# Tuning a minibinder against a bacterial DNA methyltransferase

The target is a bacterial adenine-specific, site-specific DNA methyltransferase.

Target sequence: MSSGLWDEIGARMRSHGYMKGVERTVERVRRNGEIFTPTDLVIEMIREIPLNDLGPGRTVLDPACGDGQFLVAAKWVKILHHGMREADALTDIYGIDIMRDNVELCRLRLGGGTIVVGDTLQPMRRLREQSEEDRRTMLALFGDSTEPQTLSDFADEELAVS

Starting binder: MRRKKGNIDVKAHIDDEGDLTVIIRVDKLVVILPLKHVPSPLSPEHIKKIVEVLRKIFKRLGKVDLDEEELREILEEEFEKALKEYEERR

A model of the two together, with the target as the first chain:
């Protein structure tokens, strides 16, 4: 058993300086009352994944990633348990969130990965704060063609995250 | 509690705040889907949307065509198990 693996991952998830800055803003505090996924819960759930399924070349996607808690944990499993270089671990990691601020925080915490602004429930829909690059990534993940076209409106309630 | 049917492995968990997280593993792809404050059972329309999104993700990123009915049945079963476990903890 990797003694201390999960303690080390938890420590790395908690030590990011941006979490302290984010916690101090009034708007962030209101959201963070529901946004912060407790580190202990994330670890409890990720431990249920066989370690080999988080190894090299094993892709991890969180299609509503928020501030990236699950993806950060997966990154550190790849680095600390599987010995991957950080850049290599990040090539396996994908995240989508509808909020640009969340995507930017997630990118900062991870230091890489394919983390994009997108609406997973309406993935072909162009979002106002979605870059051209993020748009192309969403089309690659969800489109049957390379057409950068607007899909028909679909006014469904989404499964909201964050 | 993990559920496997065919090559699809699903685990669902409802935390103390009532937020649902689902982990789906098929072949080389792990999808972690956090769903905040979802009433249980999820409506059939919500489950249909989740199935549609997951099938697209696994087809494009995981290179696997998941059976729609199989995935739906597994998700419904795991959601009910997660709710039962949550209610037993309360």

Every structure and every verdict on binding here comes from computation, not from experiment.

## 1. What do H46M and I50L do?

H46 and I50 sit in the binder's helix, and neither keeps up a contact with the target. With both mutated, predicted affinity is much higher, and this mutant becomes the current lead.

M46 now rests against the target's L121, as does the binder's K49, while the binder's V53 lets go of it. L50 finds no lasting partner. Methionine's flexible, oily chain plausibly suits an exposed leucine, though the two mutations are not tested separately.

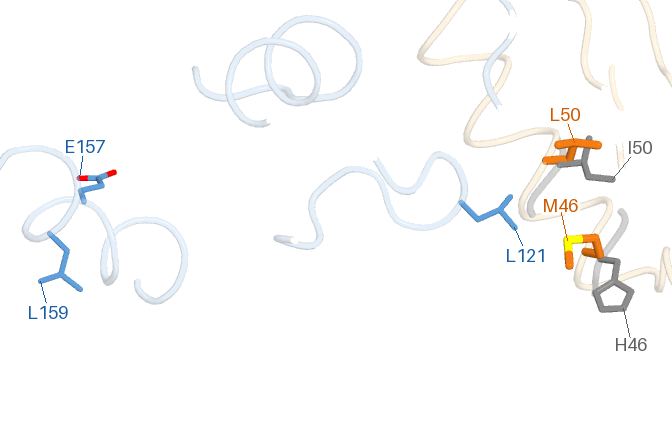
H46M and I50L with the target's L121, E157 and L159, showing old side chains in gray, new ones in orange and target residues in blue. Only one of the repeated predictions is pictured each time, with dashes for its possible hydrogen bonds; the description keeps to bonds found in a majority of the models.

## 2. How do D15F and K28H fare?

D15, on the binder's first strand, touches the target's L41. K28, in a loop, lies against the target's R58 and makes a backbone hydrogen bond with its T59. The mutant comes out far behind in the prediction.

F15 reaches both L41 and M45 of the target, but H28 keeps only the backbone bond. The binder also moves, and its V31 leaves the target's L61. One extra hydrophobic contact may not make up for a disturbed fit.

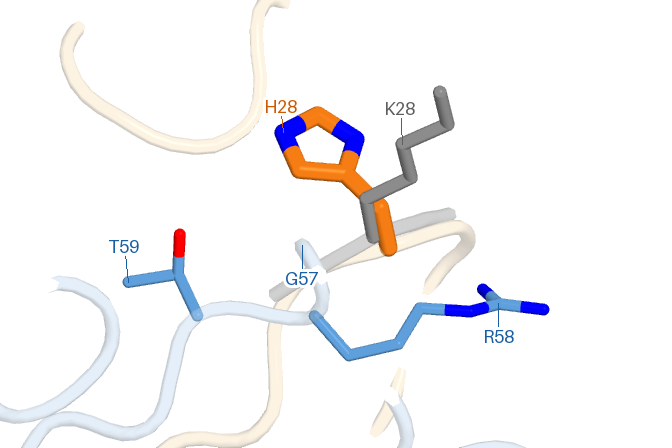
K28H beside the target's G57, R58 and T59.

## 3. What happens with V31I and K56M?

V31, on the binder's third strand, touches the target's L61 and P63, and K56, in the helix, leans on the target's F142. Predicted affinity decreases sharply.

Both new residues keep those partners, and M56 adds the target's P123. Elsewhere, the binder's V30, P34 and L61 each lose a contact. The extra bulk of I31 may unsettle the strand, though losing lysine's charge could also matter.

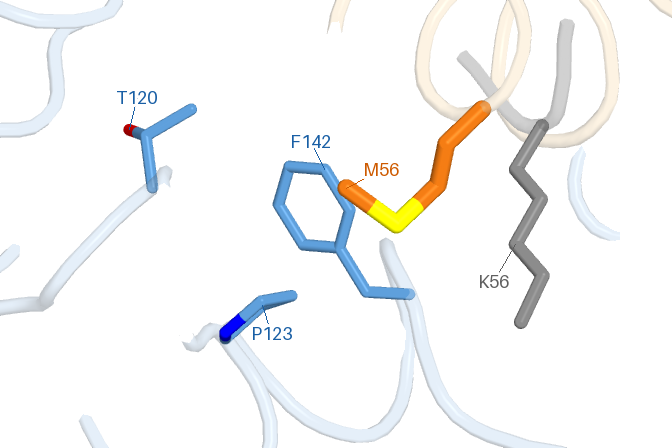
K56M near the target's T120, P123 and F142.

## 4. What does I32M change?

The binder's I32, also on the third strand, nestles against the target's I49 and F70 and forms a backbone hydrogen bond with its L61. This single mutation is predicted to be very harmful.

M32 keeps all of that and reaches the target's I46 too, but the binder's L61 loses the target's T59 and L61. Isoleucine's branched shape favors strands, and probably fits here better than a longer, floppier chain.

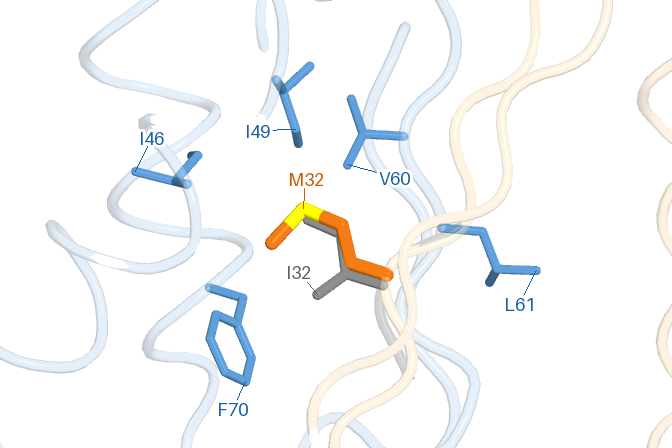
I32M among the target's I46, I49, V60, L61 and F70.

## 5. Where do P34H and L61W lead?

P34, on the binder's third strand, meets the target's D62, A64 and F70. The binder's L61, in the helix, touches the target's T59, L61 and Y94. Predicted affinity is far lower for this pair.

H34 retains only F70, while W61 keeps Y94 and trades the other two for the target's L141. The binder settles in a different position, suggesting that at least one of the aromatic rings is too big for its spot.

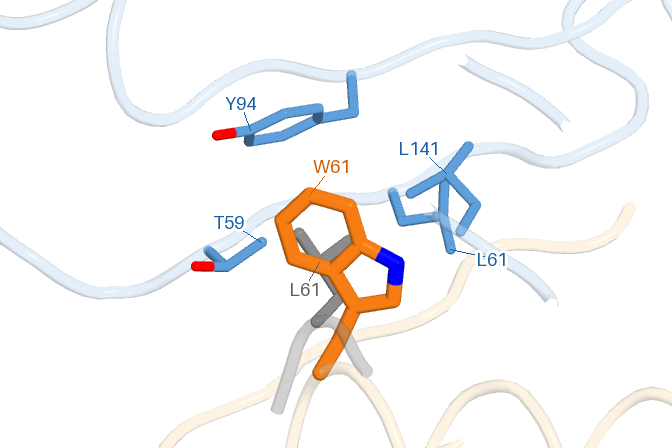
L61W with the target's T59, L61, Y94 and L141.

## 6. What about R25K and D27V?

R25, on the binder's second strand, touches the target's P50 and forms a salt bridge with its D53. D27, in the next loop, has a hydrogen bond to the target's R58 involving the backbone. The prediction puts this mutant far behind.

K25 keeps the salt bridge but loses P50, and V27 keeps the hydrogen bond. Arginine's broad, flat tip may offer packing that lysine cannot, or valine may suit the loop poorly.

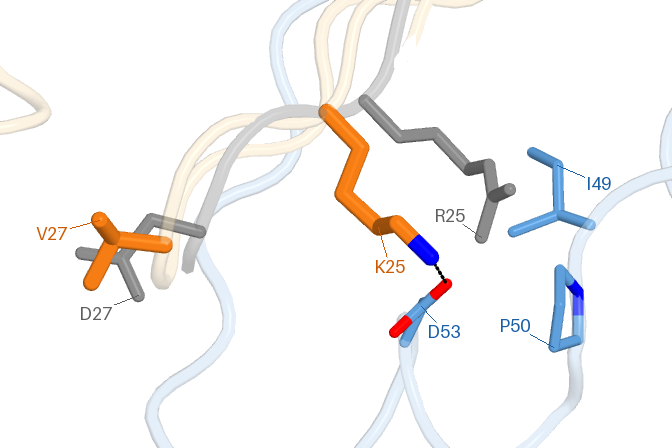
R25K and D27V with the target's I49, P50 and D53.

## 7. How does D27K work with V30L?

The binder's D27 has that hydrogen bond to the target's R58. V30, on the third strand, touches the target's I49 and pairs backbone to backbone with its T59 and L61. Predicted affinity decreases.

The hydrogen bonds survive and L30 adds the target's V60, but the binder's I32 loses I49. Leucine may crowd its neighbor, and a lysine near the positive R58 may also be unwelcome.

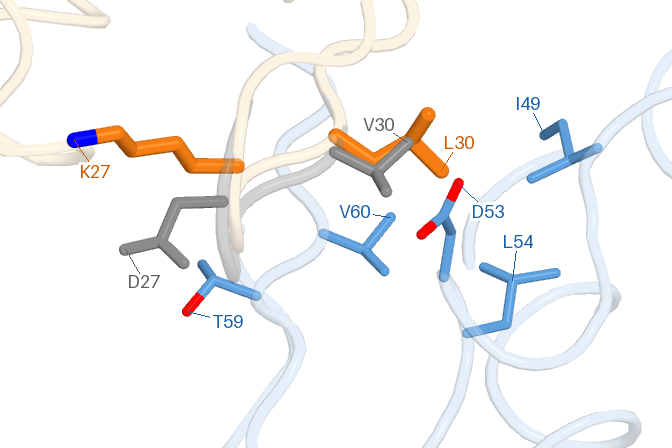
V30L and D27K with the target's I49, D53, L54, T59 and V60.

## 8. What is the effect of H13S?

H13, on the binder's first strand, lies against the target's M45. Replacing it with serine is predicted to be harmful.

S13 still touches M45, so the contacts alone do not explain the result. The smaller side chain probably covers less of the methionine than the ring does.

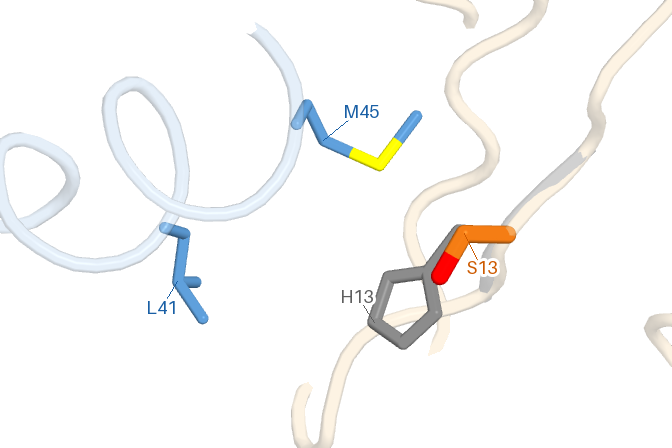
H13S next to the target's L41 and M45.

## 9. What comes of M1L and V30T?

The binder's M1 has no regular partner on the target, while V30 touches the target's I49 and bonds to the backbone of its T59 and L61. Predicted affinity increases, and both mutations join the current lead.

L1 stays out of the interface. T30 keeps the backbone bonds but gives up I49, so no new contact explains the gain. Threonine retains valine's strand-friendly branching and adds a hydroxyl, which may suit this spot, although M1L could contribute.

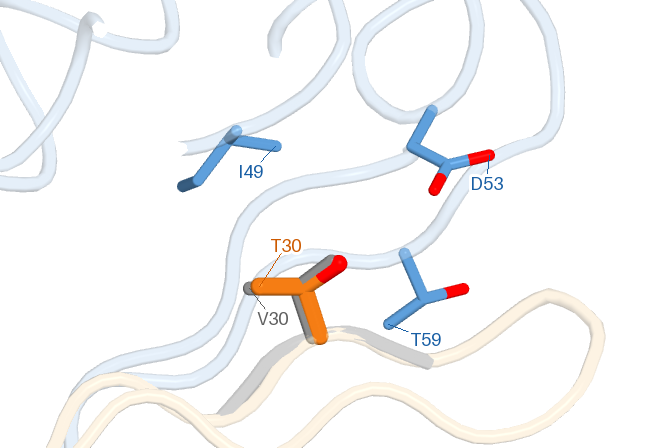
V30T near the target's I49, D53 and T59.

## 10. How do R25Y and L29R play out?

In the current lead, R25 touches the target's I49 and P50 and pairs with its D53. L29, on the third strand, rests on the target's T59. The two mutations are predicted to be strongly harmful.

Y25 keeps the packing but has no charge for a salt bridge, and R29 only grazes the target's G57, R58 and T59. The binder is displaced, and its K28 loses the backbone bond to T59. Both the missing charge pair and the weakened strand pairing are likely costs.

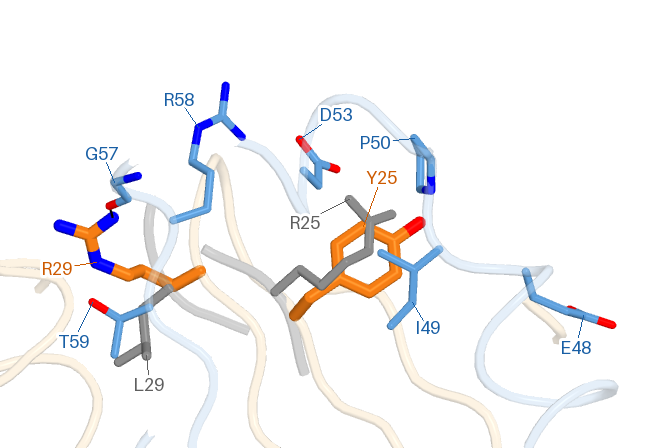
R25Y and L29R with the target's I49, P50, D53, R58 and T59.

## 11. What do I23F and K36L bring?

I23, on the binder's second strand, sits against the target's M45 and I49. K36, in a loop, just brushes the target's I35 and T37. Predicted affinity is much lower.

F23 keeps I49 but exchanges M45 for the target's E48, and L36 loses touch with the target. Trading a hydrophobic partner for a charged one may be a poor deal for phenylalanine.

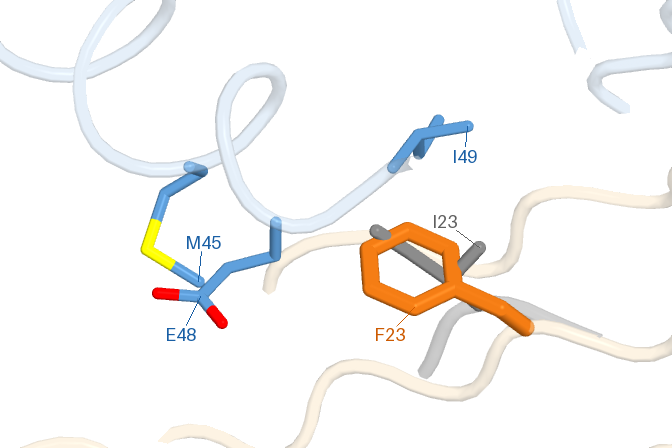
I23F with the target's M45, E48 and I49.

## 12. What if R25Y is paired with I57N?

The binder's R25 holds the target's I49, P50 and D53, while I57, in the helix, touches the target's L61 and F142. This mutant comes out far behind in the prediction.

The modelled complex is too uncertain to read contacts from. Tyrosine cannot make the salt bridge, and asparagine puts a polar group where a hydrophobic one sat, so both may contribute.

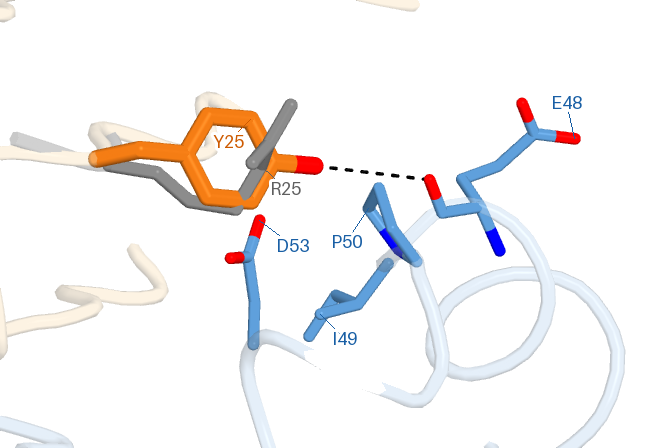
R25Y with the target's E48, I49, P50 and D53.

## 13. And I23K with K36E?

These mutations replace the binder's I23, which covers the target's M45 and I49, and K36, which skims its I35 and T37. Predicted affinity decreases steeply.

K23 keeps I49 and gains a salt bridge to the target's D53, but loses M45. E36 makes no lasting contact, and the binder's R25 leaves the target's P50 and approaches its like-charged R58. Both replacements for I23 give up M45, which hints that this contact matters, though K36 changes each time too.

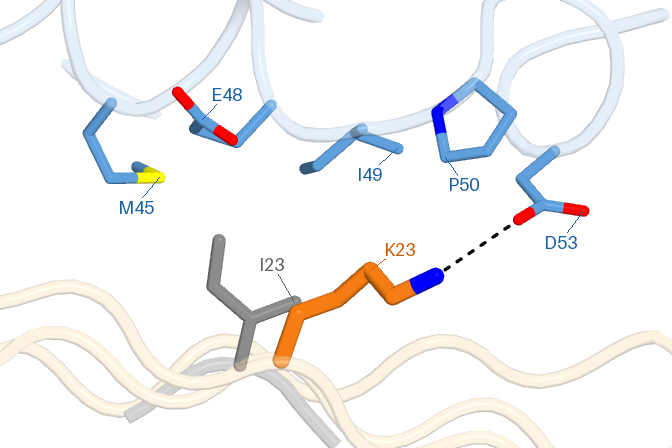
I23K with the target's M45, E48, I49, P50 and D53.

## 14. How does the target take K28R and L61F?

The binder's K28 lies along the target's R58 and bonds to the backbone of its T59. The binder's L61 touches the target's T59, L61, Y94 and L141. Predicted affinity is lower.

R28 adds a hydrogen bond to the backbone of the target's G57, but brings its positive charge close to R58. F61 loses T59, as W61 does. Charge repulsion or an ill-fitting ring could be responsible.

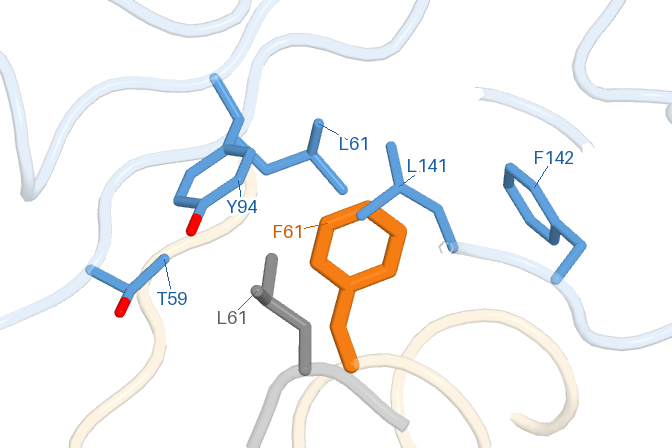
L61F among the target's T59, L61, Y94, L141 and F142.

## 15. What does L33W do?

L33, on the binder's third strand, touches just the target's P63. The mutation is predicted to be helpful, and the current lead takes it on.

W33 keeps P63 and extends to the target's T120 and L121. Nothing else is mutated, so the credit goes to tryptophan, whose wide ring probably covers surface that leucine cannot reach.

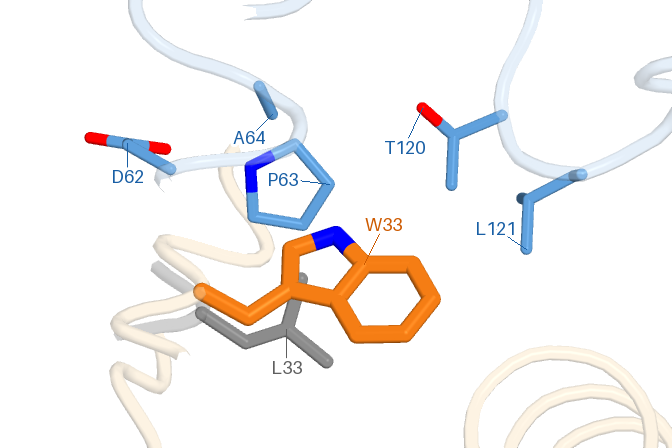
L33W with the target's D62, P63, A64, T120 and L121.

## 16. Where do L50M and I57L leave things?

Both residues are in the binder's helix, where L50 lightly brushes the target's L121 and I57 touches its L61 and F142. The pair is predicted to be harmless, with about the same affinity, and is not carried forward.

M50 has no regular contact, while L57 keeps both partners. These positions seem to tolerate similar hydrophobic side chains.

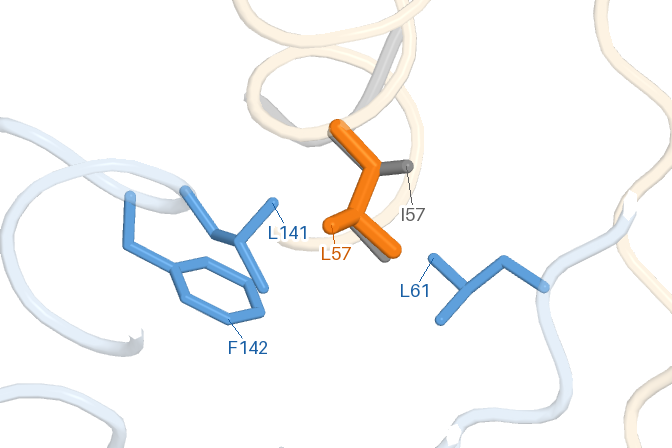
I57L beside the target's L61, L141 and F142.

## What does this target want from a binder?

The best design is mutant 15, carrying M1L, V30T, L33W, H46M and I50L. Its interface is modelled with confidence, and its predicted affinity is much higher than the starting binder's.

Final binder: LRRKKGNIDVKAHIDDEGDLTVIIRVDKLTVIWPLKHVPSPLSPEMIKKLVEVLRKIFKRLGKVDLDEEELREILEEEFEKALKEYEERR

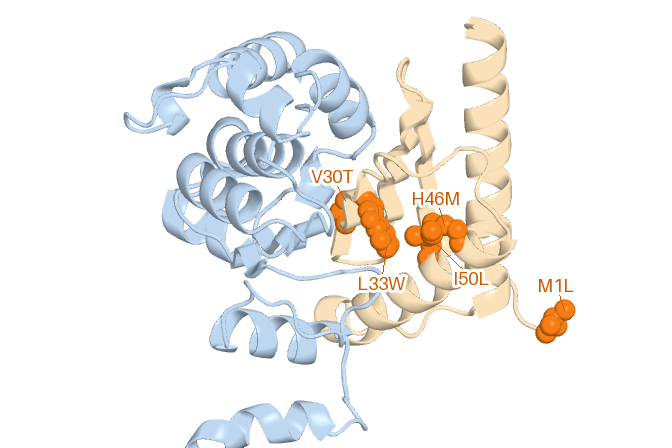
The final complex, with the target in pale blue, the binder in pale orange and side chains that differ from the start as orange spheres.

The predictions favor a binder that pairs its backbone with the target's strand at T59 and L61, using positions 28, 30 and 32. Branched, strand-friendly side chains do well here: T30, V31, and I32 against the target's I49 and F70. On the neighboring binder strands, H13 and I23 cover the target's M45, and R25 combines packing with a salt bridge to its D53.

Added hydrophobic surface appears most useful around the target's L121, which the binder's W33 and M46 both reach. Further along the binder's helix, the predictions favor isoleucine or leucine at 57, facing the target's L61 and F142, and leucine at 61, facing its Y94 and L141.

They argue against methionine at binder position 32 and serine at 13. With less certainty, since these mutations come in pairs, they also discourage extra bulk at 23, 30, 31 and 34, aromatic rings at 61, a polar residue at 57, replacing R25, and more positive charge near the target's R58.